Mutating a minibinder against a DUF551 domain-containing protein

The target was a DUF551 domain-containing protein: MIQVFNVKEKLPNVECGSYLAYAPLSFPKNSRWVVAEYYEDVKGFYDEAGENLMEDVTHWCELPKEPGATLKVELT

The starting binder was: LNVSEDEFLDKFSFAANIIVVLMKMDWMKALSYDEKKQVIKDFFSNLFKGKFSDSDLDFMAQKALDGVEYEGMSARELALSGDSLFEELKARNN

The predicted pose of the binder on its target:
């Protein structure tokens, strides 16, 4: 099951890692979900290239890692 | 359609990123075309929870699968294609 988390309630519990992040202010509307790199020292998400801190991330989820078992989604 | 354009584009951009990641995994690569399409179709069925007919879900899965497998779309390219896909879904339901 893919769980979507609100950043105000939970952040990734790792030093760094790749996640799917939701940035509701991104343009165009169909580019708001993107792969992003989380860093605990800034408690924030960088774009995939690692160049820019994304300041408008509101939600995140883990990327799939195992066969088939995780494709059910809970969106808030 | 039972879904707004905004809701569709948000959920489809989510799905596009997940689908591209899935298509890189060895267990997904081992599947036939029809098996891959079924995985993607089941994912859309859950994500859109009764918003689309089985026929439209099959069409969506086919389009996403062909986009990644045959056209080589990145996650961004697939997500951006959601605009035209939504228009096709509207046309199919007129």
């Amino acid at each position: 099951m893919i769980q979507v988390f609100n950043v105000k309630e939970k952040l990734p519990n790792v030093e760094c890692g790749s996640y799917l992040a939701y940035a509701p202010l991104s343009f165009p509307k169909n580019s708001r979900w993107v792969v992003a790199e989380y860093y605990e020292d800034v408690k924030g998400f960088y774009d995939e290239a690692g160049e820019n801190l994304m300041e408008d991330v509101t939600h995140w989820c883990e990327l799939p890692k195992e066969p088939g078992a995780t494709l059910k989604v809970e969106l808030t | 359609l039972n879904v707004s354009e905004d809701e569709f584009l948000d959920k489809f951009s989510f799905a596009a990123n997940i689908i591209v990641v899935l298509m890189k995994m060895d267990w997904m690569k081992a599947l036939s075309y029809d098996e891959k399409k079924q995985v993607i179709k089941d994912f859309f069925s859950n994500l859109f929870k009764g918003k689309f007919s089985d026929s439209d879900l099959d069409f969506m899965a086919q389009k996403a699968l062909d986009g990644v497998e045959y056209e080589g779309m990145s996650a961004r390219e697939l997500a951006l294609s959601g605009d035209s896909l939504f228009e096709e879904l509207k046309a199919r339901n007129n």

All structures and changes in binding described here were computed, not measured.

1. When W27T was applied to the binder, predicted binding went up. Like the tryptophan, the threonine in helix 2 rested against target P67, which binder M28 now reached too, although binder L80 lost its backbone hydrogen bond to target N30. A smaller side chain probably let the helix settle around the proline. This design became the baseline, the best so far and the parent of subsequent variants.

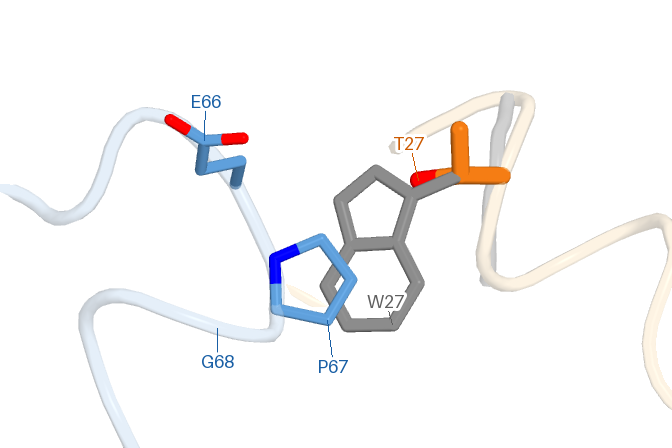
W27T beside target E66, P67 and G68, with the old side chain gray, the new one orange and target residues blue. Here and below, any dashes link polar atoms that lie close in one sampled model; the text goes by what most predictions agree on, which may be fewer bonds.

2. Against the baseline, S45Q likely tied on predicted binding. Neither serine nor glutamine at this helix 3 position made lasting contact with the target, which may explain the tie. The mutation was not kept.

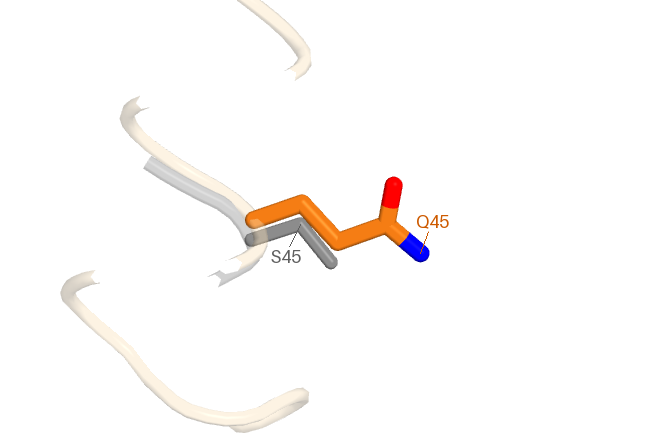
S45Q, with no target residue near enough to draw.

3. E5K+F43Y+L80R greatly weakened predicted binding. In helix 3, Y43 traded target V73 for A69 and L71, hydrogen-bonding to the A69 backbone. Binder R80 formed hydrogen bonds with target N30 and S31, which leucine had only grazed, while position 5 stayed off the interface. Losses along helix 1, including binder F14 against target L75 and binder I18 against target I2, may have outweighed these new bonds. The baseline stood.

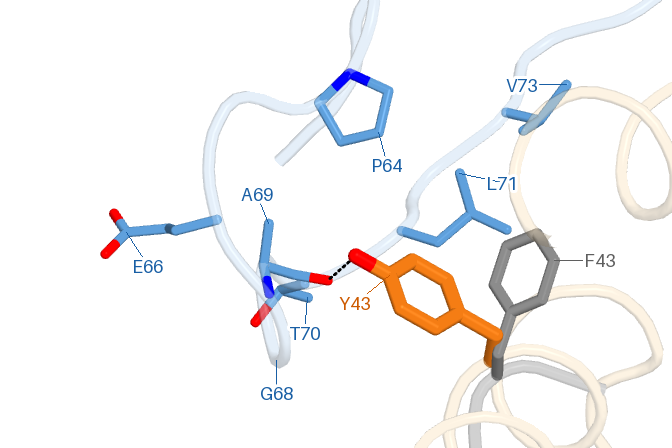
F43Y near target A69, T70, L71 and V73.

4. Edited by F14M+M25Q+M28K, the binder was predicted to bind less strongly. In helix 1, F14 had nestled among target L20, W33, C61, V73 and L75, but methionine reached only W33 and V73. Binder residue 25 shifted from target P64, K65 and E66 to P67, which binder residue 28 released. Thinner hydrophobic packing was a plausible cause, though no single mutation could be blamed. None was kept.

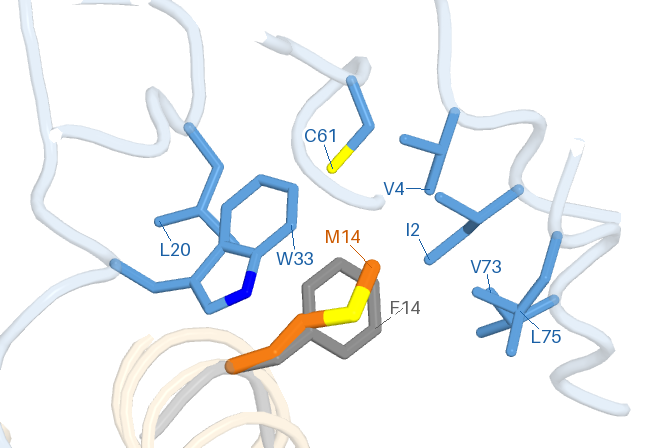
F14M among target L20, W33, C61, V73 and L75.

5. The modelled effect of F43Y alone on binding was negative. Tyrosine kept the contact with target V73 and added T70, but binder D10 lost its hydrogen bond to target Y22. The extra hydroxyl may have nudged the binder into a poorer fit. F43 stayed, and the steeper fall in step 3 suggested that E5K, L80R or both had added harm there.

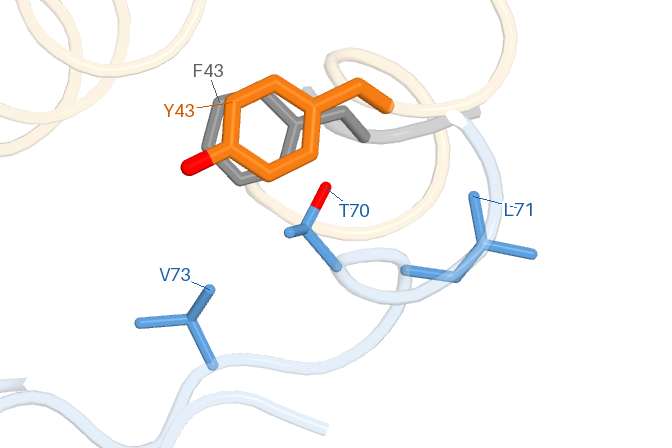
F43Y beside target T70, L71 and V73.

6. When S13Y was tested, it came out far behind the baseline in predicted binding. Serine in helix 1 had touched target N30, and tyrosine also reached K29. However, binder L9 lost both of those residues, and binder D10 lost its hydrogen bond to target Y22. The ring was probably too bulky beside this loop, and it was rejected.

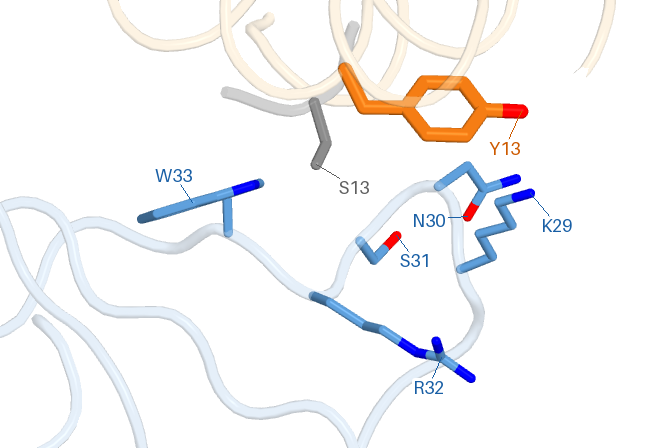
S13Y beside target residues K29 through W33.

7. With D10S applied, predicted binding dropped sharply. The helix 1 aspartate had leaned on target Y22 and hydrogen-bonded to it, whereas serine only brushed Y22, K29 and W33. A new bond from binder S13 to the target W33 backbone did not compensate. Serine presumably lacked the reach or charge this site favored, so D10 stayed.

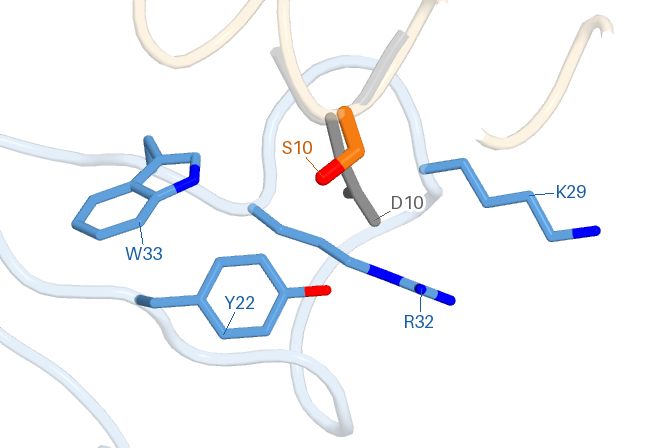
D10S near target Y22, K29, R32 and W33.

8. Against the baseline, F14N likely lost heavily on predicted binding. The variant could not be placed reliably on the target, so its contacts were unknown. A small polar amide was probably a poor substitute for the ring that had filled the hydrophobic patch around target L20, W33 and V73. F14 was retained.

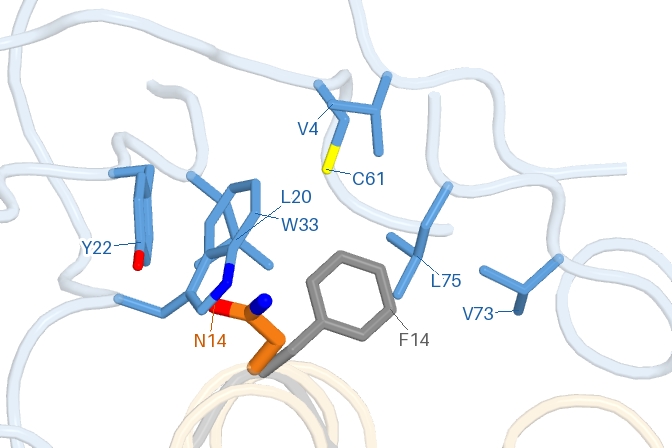
F14N laid onto the earlier design's pose, among target L20, W33, C61, V73 and L75.

9. L9K+S13N+M25E improved predicted binding. Where serine had touched only target N30, binder N13 also met S31 and W33 and hydrogen-bonded to the backbone of R32 and W33. Binder K9 kept target N30 but released K29. The binder's loop residue E25 retained only target K65, a complementary charge, and binder D10 switched its hydrogen bond from target Y22 to the N30 backbone. An amide can both donate and accept hydrogen bonds, so asparagine plausibly suited this exposed backbone, but its contribution was not isolated. All three mutations entered the baseline.

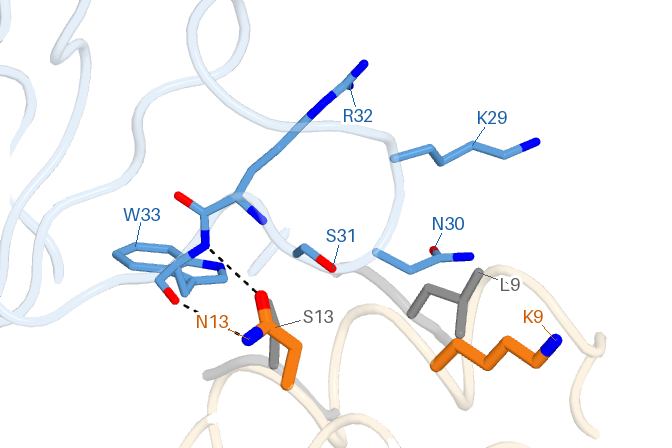
S13N and L9K beside target residues K29 through W33.

10. Edited by T27W+G82S, the binder was expected to bind far less strongly. The restored tryptophan kept target P67, added E66 and hydrogen-bonded to the K65 backbone, but binder L22 lost target E66 and binder M28 lost target P67. In helix 5, S82 just skimmed target N30, where glycine had made no steady contact. The large ring may have gained contacts at its neighbors' expense. Both mutations were dropped.

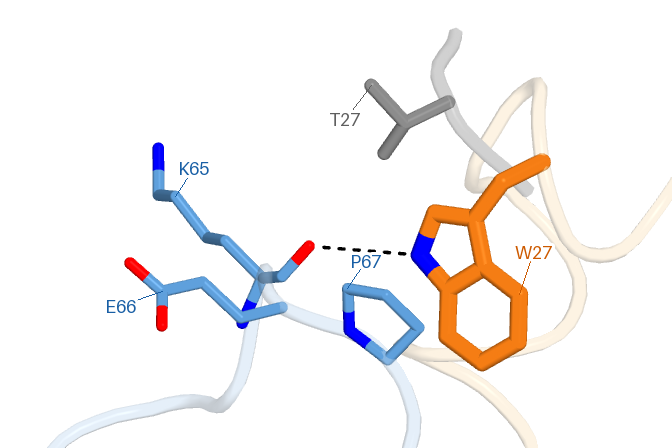
T27W beside target K65, E66 and P67.

11. The predicted effect of T27W+G67A on binding was negative. Binder position 67, in helix 4, stayed clear of the target before and after. Binder W27 again lay across target E66 and P67 while binder L22 and M28 lost those respective contacts, consistent with crowding. The baseline was unchanged.

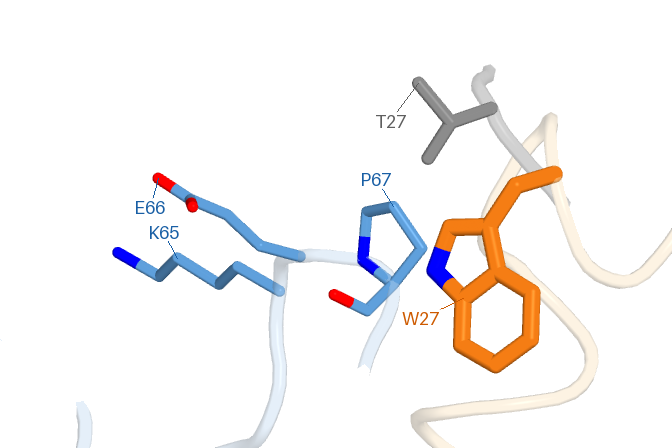
T27W with target K65, E66 and P67.

12. When N13S+T27W+Y70K was modelled, it finished far behind the baseline. Binder S13 kept the hydrogen bond to the target W33 backbone but not to R32, and binder D6 lost its salt bridge with target K29. Binder W27 again bonded to target K65, while position 70 in helix 4 remained out of contact. Either reversion could have contributed, and the set was discarded.

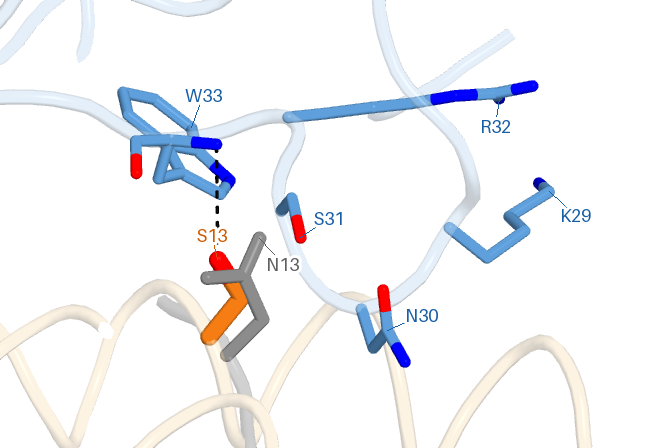
N13S beside target residues K29 through W33.

13. With T27W+A79L applied, computed binding fell steeply. In helix 5, L79 reached target S31, a contact alanine had lacked. Binder W27 spread over target K65, E66 and P67, while binder M28 and L31 both let go of the proline. Crowding there, or a greasy leucine beside a polar loop, might have explained the fall. Neither mutation was kept.

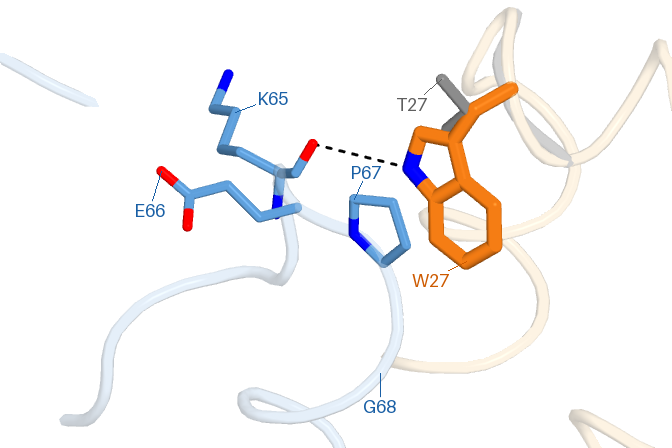
T27W near target K65, E66, P67 and G68.

14. Against the baseline, N17H+M28L likely lost by a wide margin on predicted binding. In helix 1, H17 preserved asparagine's contact with target L20 and its bond to the W33 backbone, and added packing against W33. Binder L28 still touched target P67. These local contacts did not explain the loss, though binder V21 and L22 slipped off target L63 and E66, respectively. The baseline held.

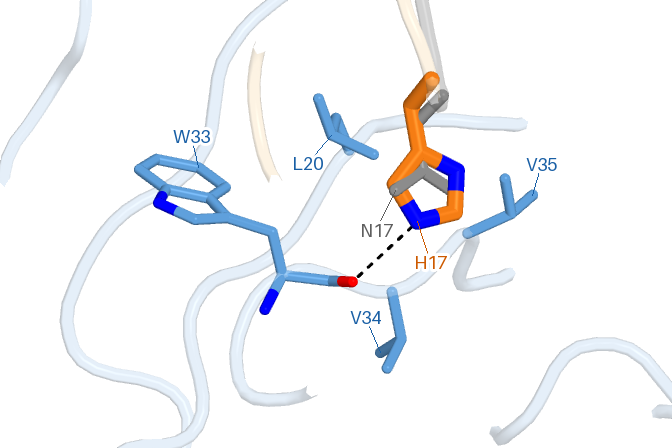
N17H near target L20, W33, V34 and V35.

15. N13S+T27W+E77Q greatly weakened predicted binding. Binder S13 gave up packing against target S31 and W33, along with the bond to the R32 backbone. With W27 back, binder L22 and M28 again lost target E66 and P67. Position 77 in helix 5 made no lasting contact either way, so the reversions shared with step 12 seemed the likelier cause. The variant was set aside.

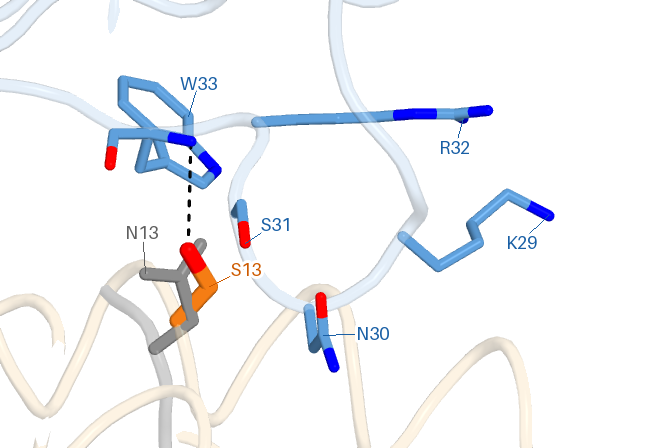
N13S with target N30, S31, R32 and W33.

16. Edited by M28F+L31N+R76H, the binder was predicted to hold the target less strongly. Binder F28 still met target P67, but the binder's loop residue 31 lost that contact on becoming asparagine. In helix 5, histidine grazed target S31 as arginine had. Reduced nonpolar cover around the proline may have mattered, and none of the mutations was adopted.

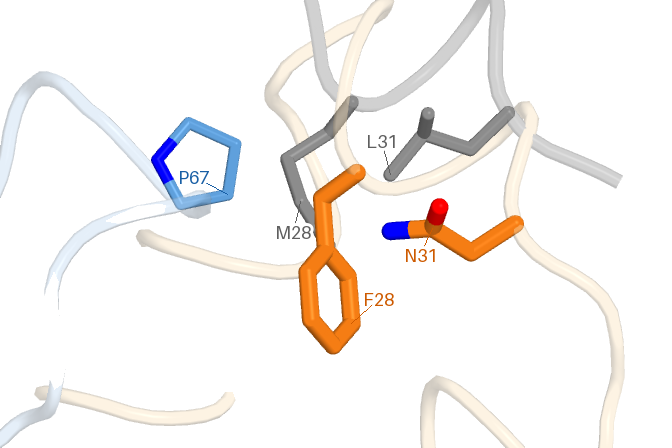
M28F and L31N beside target P67.

17. The computed effect of K49P+E71G on binding was positive. Neither binder position, 49 in a loop or 71 in helix 4, steadily touched the target before or after. Binder K9 gained target K29 and binder D10 returned from target N30 to Y22, while binder D6 lost its salt bridge and binder L31 left target P67. Proline may have stiffened its loop, but the contacts gave no clear explanation. Both mutations were kept.

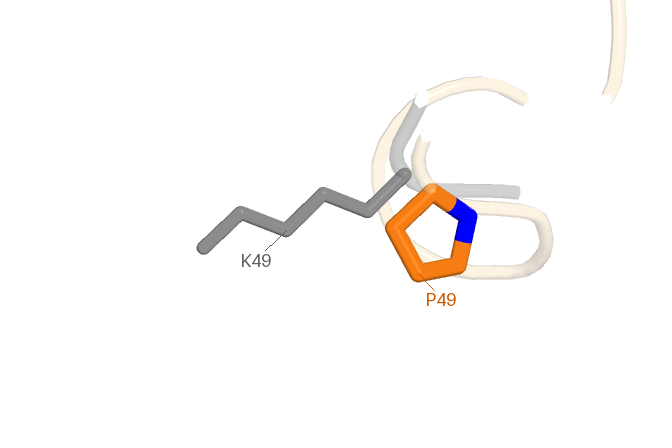
K49P, with no target residue near enough to draw.

The best design came from step 17 and carried L9K+S13N+M25E+W27T+K49P+E71G. It was predicted to bind far better than the starting binder, with a confidently modelled interface: LNVSEDEFKDKFNFAANIIVVLMKEDTMKALSYDEKKQVIKDFFSNLFPGKFSDSDLDFMAQKALDGVEYGGMSARELALSGDSLFEELKARNN

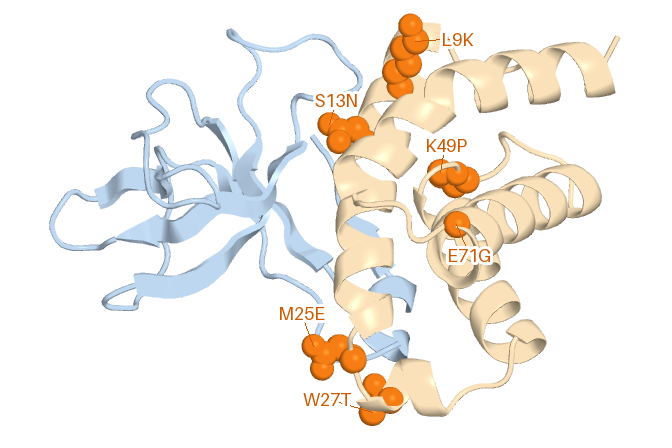
The whole final complex, with the target pale blue, the binder pale orange and side chains that differ from the start as orange spheres.

The predictions favored an interface carried by binder helix 1, with aromatic F14 among target L20, W33, C61, V73 and L75. Binder I18, V21 and L22 extended this nonpolar surface around target P64, and F43 in helix 3 covered target V73. Alongside, the preferred binder residues were polar: aspartate at 10, within reach of target Y22 or N30, and asparagines at 13 and 17, bonding to the target backbone around W33. Target P67 was best met by a small threonine at binder position 27, with nonpolar M28 beside it. Binder K9, N13, E25, P49 and G71 were supported only as parts of combinations.

The predictions disfavored tryptophan at binder position 27, tyrosine at 13 or 43, serine at 10 and asparagine at 14. Extra contacts from a larger side chain were generally a poor bargain when neighboring residues lost theirs.